The target is a DUF3365 domain-containing protein from a Saprospiraceae bacterium, and the binder is a minibinder of 63 residues.

Target sequence: MVRILPLLMFFVSLMACTNADKSPEEAPNVAVDWYAEGEQVATAAQNHLMSQVKAALQKGGPDYAIPFCHGNAGPIMDSLSQAYHCTIQRVSDRNRNPDQHPQTAAEESLMMDYVNRQIVGDTVISQAGNAVFYRPIVIGLETCLKCHGQPGTDIATSTLDKLHELYPEDRATGYQMNDVRGLWKITFREDHQ

Starting binder: MKLGLSKETILELLDILDDIQFFVANSGKFAKPGVDPEEAFKKMKAVVKALRAIKKILEEDLE

This is the structural model for those sequences.
């Protein structure tokens, strides 16, 4: 009779439901906190670079530190990128290193928002399957001005000569205390959980 | 001696204050969600200014 057919469909439906319960391991739906990940990496990179710059300044002042950073800053960033399994870069609208300019119009706009104090603190952006963490680099210490300050006032003539020799396209002078001079840029692949 | 601080103690304090000043400017602590950027920047500047004033007093005592 027609009424027996609905009961058989219920049994088939229940068996299909039991198969759905056999999904492998309750996969955690934990979203990665890219603010926390970026903060950890940026803090470590910042502390490491600051320690190297401080040691170089103690050894021979700005005239020693400029050539040291010129030869070593890139390898240091590459080594840290390998250790933290991400890409660690620095970006500036007034870059000292020629390859540290903003790479897109959106990145240039973000850089200018920091420079103009429209935003402060860390920013995370999703971009083409990546999470990109940005942290402002601030002229927070008077010692920074020995290389980034006003030529002839903050930066000694011998230091300016070193900068001109090693960075002939340098744009990273004329800063004041509390200026944003650049951004840490840390790129994580979101598919590497 | 001025206030009984040794040259060694003054130099240690200056180094500590440098570290604090750098972290205040570069830690993002003034940039919580919902904080006005202008207010956050003013607070950061005020703390940096205070730390610089203390360092200047210590530097004068070093001489």
């Amino acid at each position: 009779m027609v009424r027996i057919l609905p009961l058989l469909m219920f049994f088939v439906s229940l068996m299909a439901c039991t198969n759905a319960d056999k999904s492998p391991e309750e996969a955690p739906n934990v979203a990665v906190d890219w603010y926390a990940e970026g903060e950890q990496v940026a803090t470590a990179a910042q502390n490491h670079l600051m320690s190297q710059v401080k040691a170089a300044l103690q050894k021979g002042g700005p005239d020693y530190a400029i050539p040291f950073c010129h030869g070593n800053a890139g390898p240091i960033m590459d080594s840290l990128s390998q250790a933290y399994h991400c890409t660690i870069q620095r970006v500036s609208d007034r870059n000292r290193n020629p390859d540290q300019h903003p790479q897109t119009a959106a990145e240039e706009s973000l850089m200018m928002d920091y420079v103009n104090r429209q935003i402060v603190g860390d920013t995370v952006i999703s971009q083409a399957g990546n999470a990109v963490f940005y942290r402002p680099i601030v002229i927070g210490l008077e010692t920074c001005l020995k290389c980034h300050g006003q030529p002839g006032t903050d930066i000694a003539t011998s230091t300016l000569d070193k900068l001109h020799e090693l960075y002939p396209e340098d744009r990273a002078t004329g800063y004041q205390m509390n200026d944003v001079r650049g951004l840490w840029k840390i790129t994580f692949r979101e598919d590497h959980q | 001696m001025k206030l009984g601080l040794s040259k060694e103690t003054i130099l240690e304090l200056l180094d500590i204050l440098d570290d604090i000043q750098f972290f205040v400017a570069n830690s993002g602590k003034f940039a919580k969600p919902g904080v006005d950027p202008e207010e956050a920047f003013k607070k950061m500047k005020a703390v940096v200014k205070a730390l610089r004033a203390i360092k200047k007093i210590l530097e004068e005592d070093l001489e």

Structures and outcomes alike are computational: the effect of each mutation was predicted by computer from the modelled interface, and none was measured by experiment.

## Round 1: the first loop and helix 2

Four mutations were made together: serine 27 to threonine, glycine 28 to proline, arginine 52 to methionine and glutamate 59 to tyrosine. In the binder's loop after helix 1, Ser27 lightly touched the target's Arg135 and Gly28 lightly touched its Gly121. On helix 2, Arg52 packed against the target's Glu142 and Met177 and formed a salt bridge with Glu142, while Glu59 had no steady contact.

The variant ranked higher than the start and became the best design so far, so all four mutations were carried forward. Pro28 now packed against Gly121, Asp122 and Arg135, and Thr27 touched Gln46 as well as Arg135. Met52 kept its packing on Glu142 but lost the salt bridge, and Tyr59 still touched nothing steadily. Proline's rigidity may have helped to hold the loop against the target, but the four effects cannot be separated.

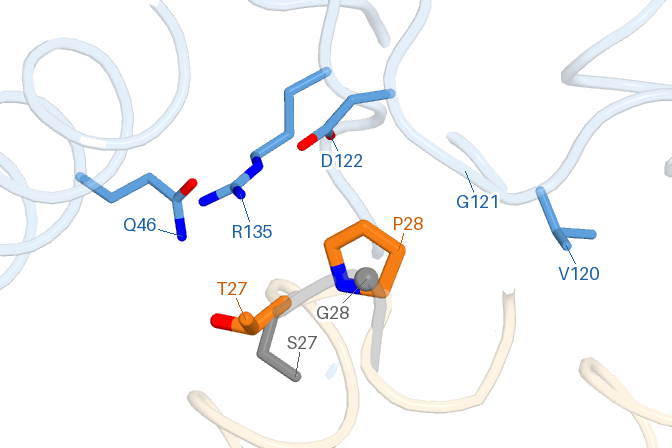
The binder's glycine 28 to proline and serine 27 to threonine, with old side chains in gray, new ones in orange and the target's Gln46, Val120, Gly121, Asp122 and Arg135 in blue. The close-ups each come from a single predicted structure, whose polar contacts are dashed; the text goes by what most predictions agree on, which may be fewer bonds.

## Round 2: four contact positions

This round combined glutamine 21 to methionine, threonine 27 back to serine, alanine 31 to tyrosine and phenylalanine 41 to tyrosine. Gln21, on helix 1, packed on the target's Leu141, and its side chain hydrogen-bonded to Glu142 and to the backbone of Gly140. Ala31, in the loop, packed on Val120. Phe41, on helix 2, lay against Arg117 and Asn178.

The result was a poorer predicted binder, and the best design so far stayed in place. The modelled pose shifted. Tyr41 gained a hydrogen bond to the backbone of Ile119 and Tyr31 kept Val120, but Met21 made only light contacts. The loss of Gln21's hydrogen bonds, which methionine's nonpolar side chain could not replace, is a plausible cause, though not an isolated one.

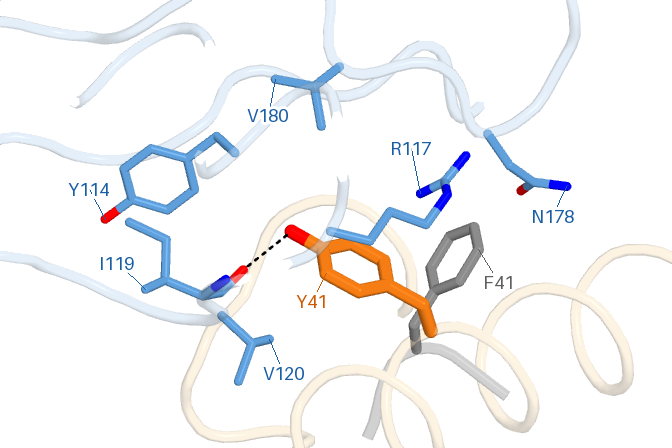
The binder's phenylalanine 41 to tyrosine, with the target's Tyr114, Arg117, Ile119, Val120, Asn178 and Val180.

## Round 3: an aromatic on helix 1

A single mutation, phenylalanine 22 to tyrosine, added a hydroxyl to a ring that packed on the target's Gln46, Met50 and Leu141.

The change was predicted to be tolerated: the variant ranked about level with the best design so far, which was kept. Tyr22 packed on the same three residues. The likely reason is that the aromatic ring does most of the work here, and the extra hydroxyl brought no new contact.

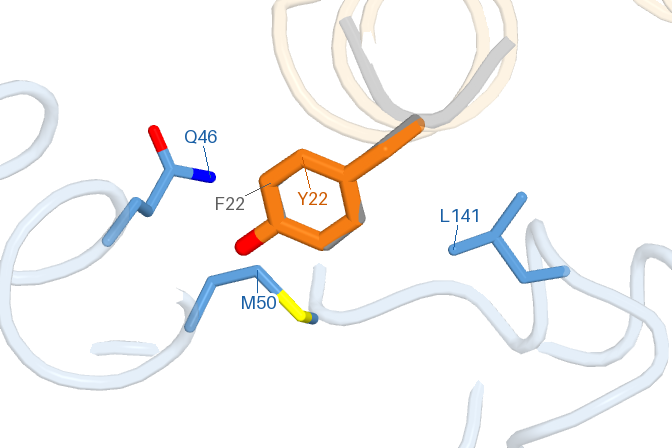
The binder's phenylalanine 22 to tyrosine, with the target's Gln46, Met50 and Leu141.

## Round 4: two aspartates and two helix 2 residues

The mutations were aspartate 15 to tyrosine, aspartate 18 to phenylalanine, proline 37 to valine and methionine 44 to valine. On helix 1, Asp15 formed a salt bridge with the target's Lys54, while Asp18 packed on Leu141 and sat near the like-charged Glu142. On helix 2, Pro37 packed on Gln118 and Val120, and Met44 on Asn178.

The combination ranked far lower, and none of it was carried forward. The model could not place this variant on the target with confidence, so its new contacts cannot be read. Tyrosine 15 carries no negative charge to pair with Lys54, which may have contributed, but any of the four could be responsible.

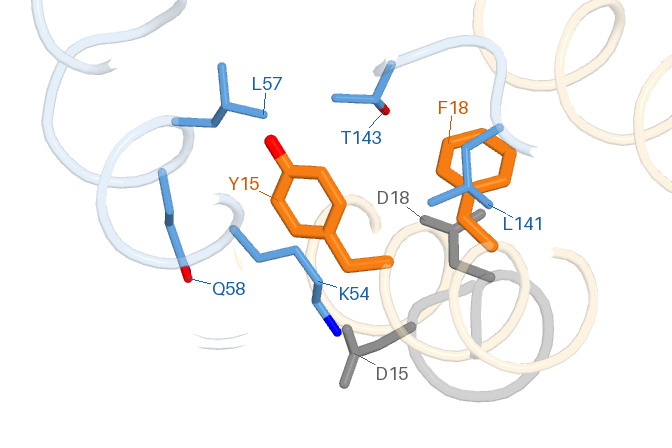
The binder's aspartate 18 to phenylalanine and aspartate 15 to tyrosine, with the target's Lys54, Leu57, Gln58, Leu141 and Thr143.

## Round 5: glutamine 21 to lysine

Here glutamine 21 to lysine was tested alone. In the best design so far, Gln21 still packed on the target's Leu141 and hydrogen-bonded to Glu142 and the backbone of Gly140.

In silico, the variant underperformed by a large margin, and Gln21 stayed. No reliable placement emerged. A positive charge might have been expected to suit Glu142, so attraction alone apparently does not replace what the neutral amide does here.

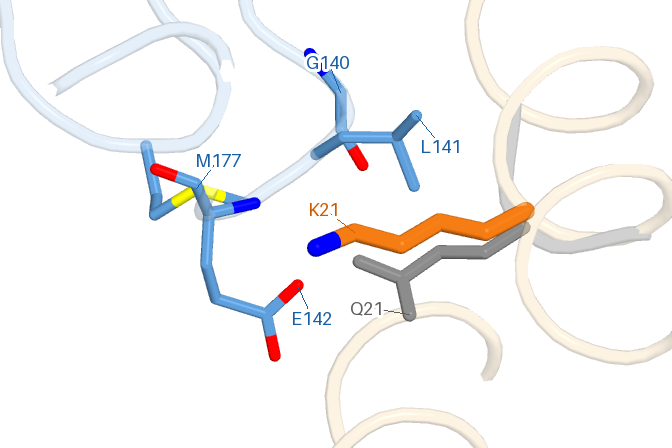
The binder's glutamine 21 to lysine, laid onto the earlier design's pose, with the target's Gly140, Leu141, Glu142 and Met177.

## Round 6: glutamine 21 to glutamate

The same helix 1 position was changed again, this time with glutamine 21 to glutamate. The two side chains are nearly the same size, but glutamate is negatively charged. The contacts at stake were again Leu141, Glu142 and the backbone of Gly140.

This single mutation was predicted to be highly damaging, and the best design so far did not change. Its binding pose could not be modelled with confidence. Repulsion between the new charge and the target's Glu142 is the likely problem.

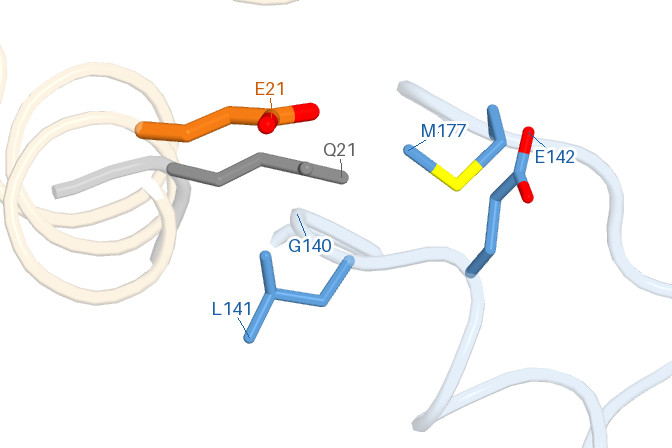
The binder's glutamine 21 to glutamate, with the target's Gly140, Leu141, Glu142 and Met177.

## Round 7: the start of helix 2

Two mutations were paired: aspartate 36 to serine, in the loop just before helix 2, and glutamate 38 to lysine, near the start of that helix. Neither original residue had a steady contact with the target.

The pair was predicted to be advantageous and became the best design so far, so Ser36 and Lys38 were carried forward. Neither made a steady target contact either. The contacts therefore do not explain the gain, nor do they show which mutation produced it.

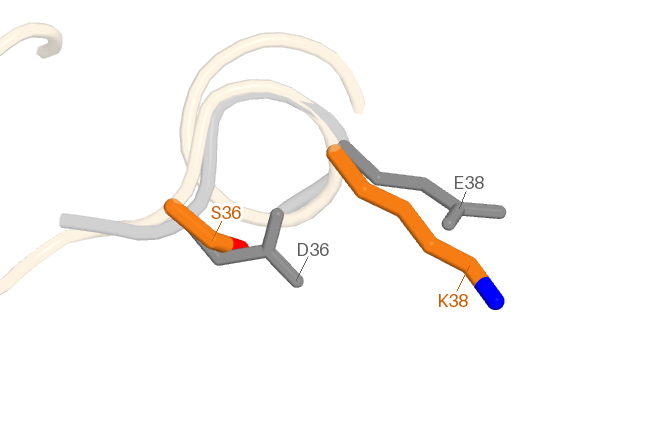
The binder's glutamate 38 to lysine and aspartate 36 to serine, with no target residue close enough to be drawn.

## Round 8: glutamine 21 with methionine 44

Glutamine 21 to aspartate was combined with methionine 44 to arginine. Gln21 held its contacts with Gly140, Leu141 and Glu142, and Met44, on helix 2, packed on the target's Asn178.

The modelled interaction became far weaker, and both mutations were dropped. The model gave no trustworthy pose. Aspartate puts a negative charge near Glu142, as glutamate did, and its side chain is also shorter. That may account for much of the loss, although arginine 44 was not tested separately.

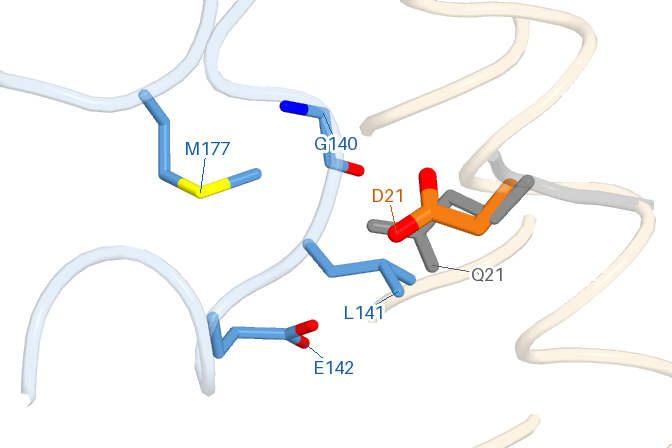
The binder's glutamine 21 to aspartate, laid onto the earlier design's pose, with the target's Gly140, Leu141, Glu142 and Met177.

## Round 9: asparagine 26 with phenylalanine 41

This round paired asparagine 26 to leucine with phenylalanine 41 to alanine. Asn26, at the end of helix 1, packed on the target's Val138. Its side chain hydrogen-bonded to the backbone of Val138, and its own backbone hydrogen-bonded to Gln46. Phe41 packed on Arg117 and Asn178.

The pair ranked far below the best design so far, which was retained. This time the model did yield contacts: Leu26 packed only on Gln46, Ala41 kept Arg117 but lost Asn178, and Pro28 no longer packed on Arg135. Leucine cannot make the side-chain hydrogen bond and alanine is much smaller than phenylalanine, so both mutations may have cost something.

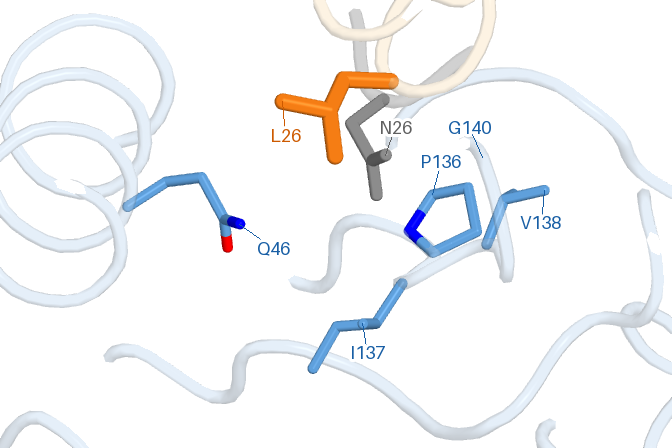
The binder's asparagine 26 to leucine, with the target's Gln46, Pro136, Ile137, Val138 and Gly140.

## Round 10: both helices and the loop

Glutamine 21 to arginine, proline 28 to phenylalanine, alanine 31 to methionine and valine 48 to alanine were made together. Besides Gln21's established contacts, Pro28 packed on the target's Gly121, Asp122 and Arg135, Ala31 packed on Val120, and Val48, on helix 2, lightly touched Met177 and Asn178.

As a predicted binder, the variant was much poorer, and nothing was carried forward. It could not be placed confidently. Arginine, like lysine, lacks glutamine's neutral amide, which may matter, but the other three mutations cloud the reading.

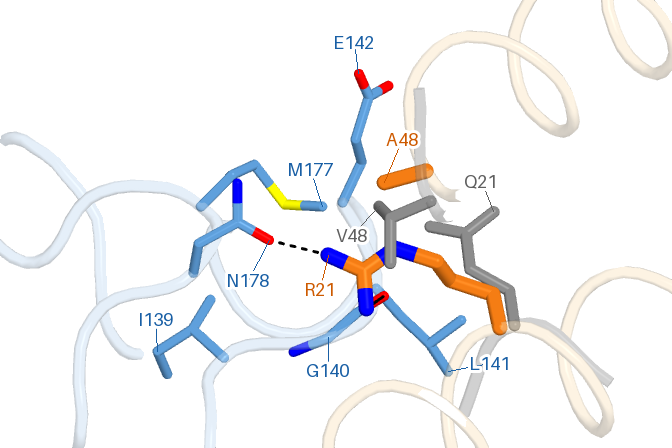
The binder's glutamine 21 to arginine and valine 48 to alanine, with the target's Ile139, Gly140, Leu141, Glu142, Met177 and Asn178.

## Round 11: aspartates 18 and 19 with helix 2

The set was aspartate 18 to methionine, aspartate 19 to proline, phenylalanine 41 to tyrosine and methionine 44 to isoleucine. Asp18 packed on the target's Leu141 near Glu142, and Asp19 formed a salt bridge with Lys54. Phe41 packed on Arg117 and Asn178, and Met44 on Asn178.

The set was predicted to be severely damaging, leaving the best design so far untouched. Again there was no dependable pose. Proline tends to disrupt a helix when placed inside one, and proline 19 also removes the charge facing Lys54, so it is a strong suspect but not a proven one.

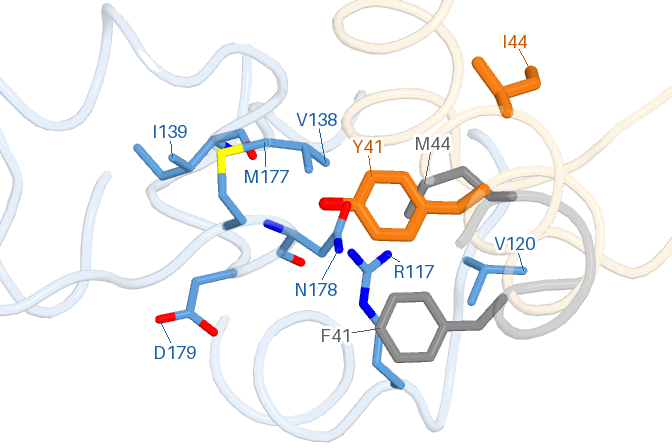
The binder's phenylalanine 41 to tyrosine and methionine 44 to isoleucine, laid onto the earlier design's pose, with the target's Arg117, Val120, Val138, Ile139, Met177, Asn178 and Asp179.

## Round 12: positions 15, 26, 44 and 52

Aspartate 15 to tryptophan, asparagine 26 to methionine, methionine 44 to glutamine and methionine 52 to tyrosine were combined. Asp15 paired with the target's Lys54, and Asn26 hydrogen-bonded to Val138 and Gln46. Met44 packed on Asn178, and Met52 on Glu142.

Despite a readable pose, the variant ranked far lower and was set aside. Trp15 packed on Gln58 instead of pairing with Lys54. Met26 packed on Gln46, Ile137 and Val138 without the hydrogen bonds, Gln44 only grazed Val138, and Tyr52 kept Glu142. The added packing apparently did not make up for the lost polar contacts.

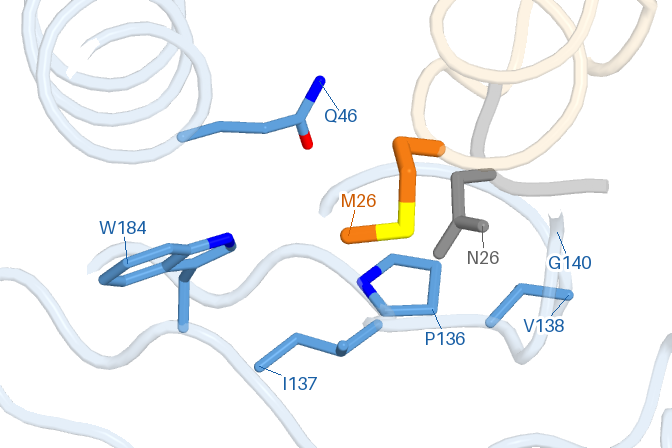
The binder's asparagine 26 to methionine, with the target's Gln46, Pro136, Ile137, Val138, Gly140 and Trp184.

## Round 13: lysine 29 to isoleucine

One mutation was made in the loop, lysine 29 to isoleucine. Lys29 formed a salt bridge with the target's Glu39.

The variant outperformed the best design so far in silico and replaced it, so Ile29 was carried forward. It made no steady contact with the target. The contacts do not explain the improvement; they suggest only that this salt bridge was dispensable in the model.

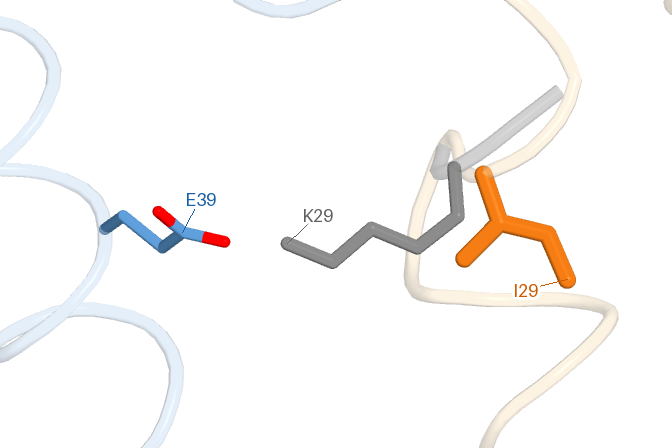
The binder's lysine 29 to isoleucine, with the target's Glu39.

## Round 14: glutamine 21, two prolines and methionine 52

The mutations were glutamine 21 to threonine, proline 28 to arginine, proline 37 to serine and methionine 52 to serine. Gln21 kept its contacts with Gly140, Leu141 and Glu142. Pro28 packed on the target's Gly121 and Arg135, Pro37 on Gln118 and Val120, and Met52 on Glu142.

The modelled interaction weakened greatly, and the best design so far stood. No confident placement was obtained. Arginine 28 would bring a positive charge close to the target's Arg135, a likely source of repulsion, though the fault cannot be assigned to one mutation.

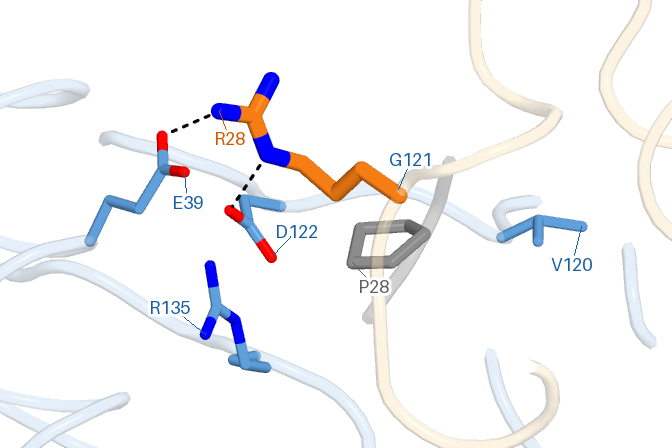
The binder's proline 28 to arginine, with the target's Glu39, Val120, Gly121, Asp122 and Arg135.

## Round 15: glutamine 21 with three other contact residues

Glutamine 21 to glutamate returned, now with alanine 31 to glycine, phenylalanine 41 to glutamine and lysine 45 to arginine. Gln21's contacts were unchanged. Ala31 packed on the target's Val120, Phe41 on Arg117 and Asn178, and Lys45, on helix 2, on Asn178.

The group was a far poorer predicted binder, and none of it was kept. The model again failed to settle on a pose. Glutamate 21 had also been highly damaging alone, so its charge near Glu142 may be enough to explain the result; the other three remain unjudged.

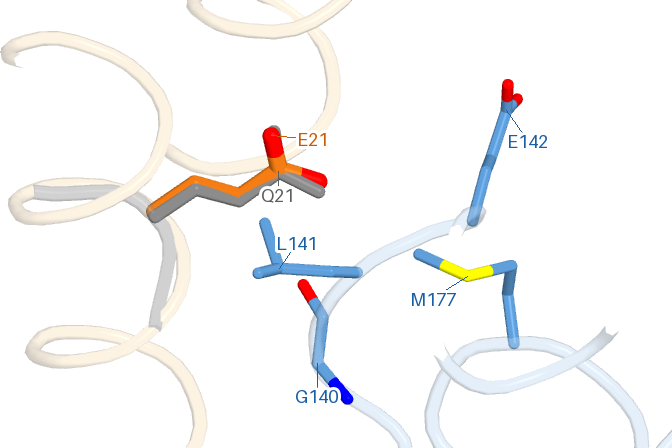
The binder's glutamine 21 to glutamate, with the target's Gly140, Leu141, Glu142 and Met177.

## Round 16: helix 1 with methionine 52

Glutamine 21 to aspartate, alanine 25 to isoleucine, asparagine 26 to leucine and methionine 52 to phenylalanine were made together. Alongside Gln21's contacts, Ala25 packed on the target's Val138, Asn26 packed there and hydrogen-bonded to its backbone, and Met52 packed on Glu142.

The variant ranked far lower, and the best design so far was unchanged. Its pose was not reliable. Two hydrogen-bonding side chains, Gln21 and Asn26, were replaced at once, which plausibly hurt, but the contributions of isoleucine 25 and phenylalanine 52 are unknown.

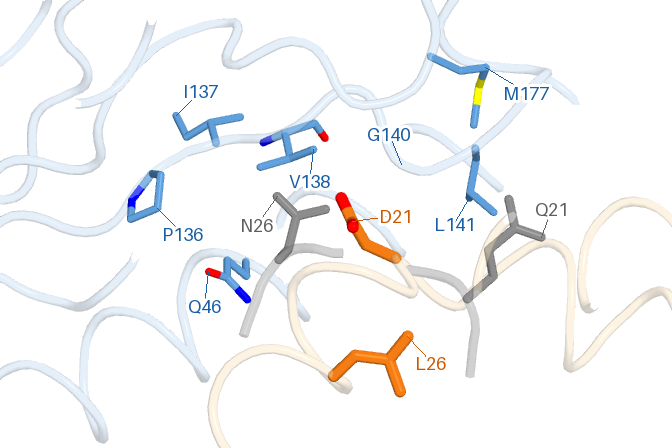
The binder's glutamine 21 to aspartate and asparagine 26 to leucine, laid onto the earlier design's pose, with the target's Gln46, Pro136, Ile137, Val138, Gly140, Leu141 and Met177.

## The final design

The overall best was the design from round 13. It carries Thr27, Pro28, Ile29, Ser36, Lys38, Met52 and Tyr59, and it ranked far higher than the start, with a confidently modelled interface.

Final binder: MKLGLSKETILELLDILDDIQFFVANTPIFAKPGVSPKEAFKKMKAVVKALMAIKKILYEDLE

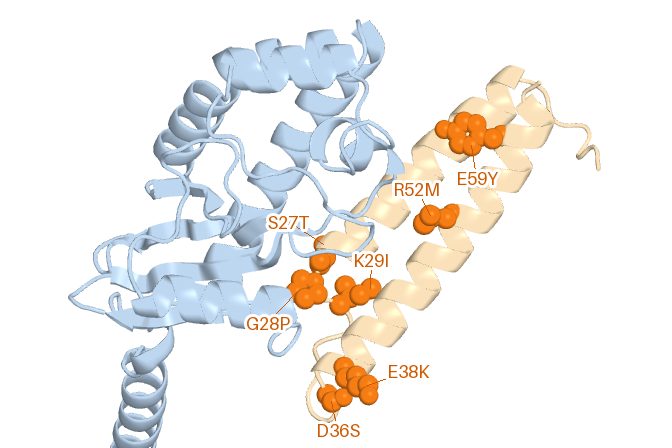
The whole final complex, with the target in pale blue, the binder in pale orange and the side chains that differ from the start as orange spheres.

## What this target wants from a binder

The clearest lesson is at binder position 21. The predictions favor glutamine, whose neutral side chain reaches the target's Glu142, Leu141 and the backbone of Gly140. Lysine and glutamate each failed badly alone, and every other replacement came in a losing combination. Charge of either sign is best avoided there.

Nearby, position 22 wants an aromatic ring against Gln46, Met50 and Leu141; phenylalanine and tyrosine did about equally well. Position 26 appears to want asparagine for its hydrogen bond to the backbone of Val138, since leucine and methionine appeared only in variants that ranked far lower. Aspartates 15 and 19 suit the positive charge of Lys54, and replacing either coincided with large losses, though never in isolation.

In the loop, proline 28 packs well on Gly121 and Arg135, and small alanine 31 fits against Val120; larger or charged replacements at 28, and both larger and smaller ones at 31, appeared only in losing sets. On helix 2, the predictions favor keeping proline 37 near Gln118 and Val120, phenylalanine 41 on Arg117 and Asn178, methionine 44 on Asn178, and methionine 52 beside Glu142, where lysine 55 supplies a salt bridge. The evidence for these helix 2 positions is weaker, because they were only ever changed in groups.

Finally, the gains at position 29 and at the pair 36 and 38 came without new target contacts, so residues outside the direct interface also deserve testing.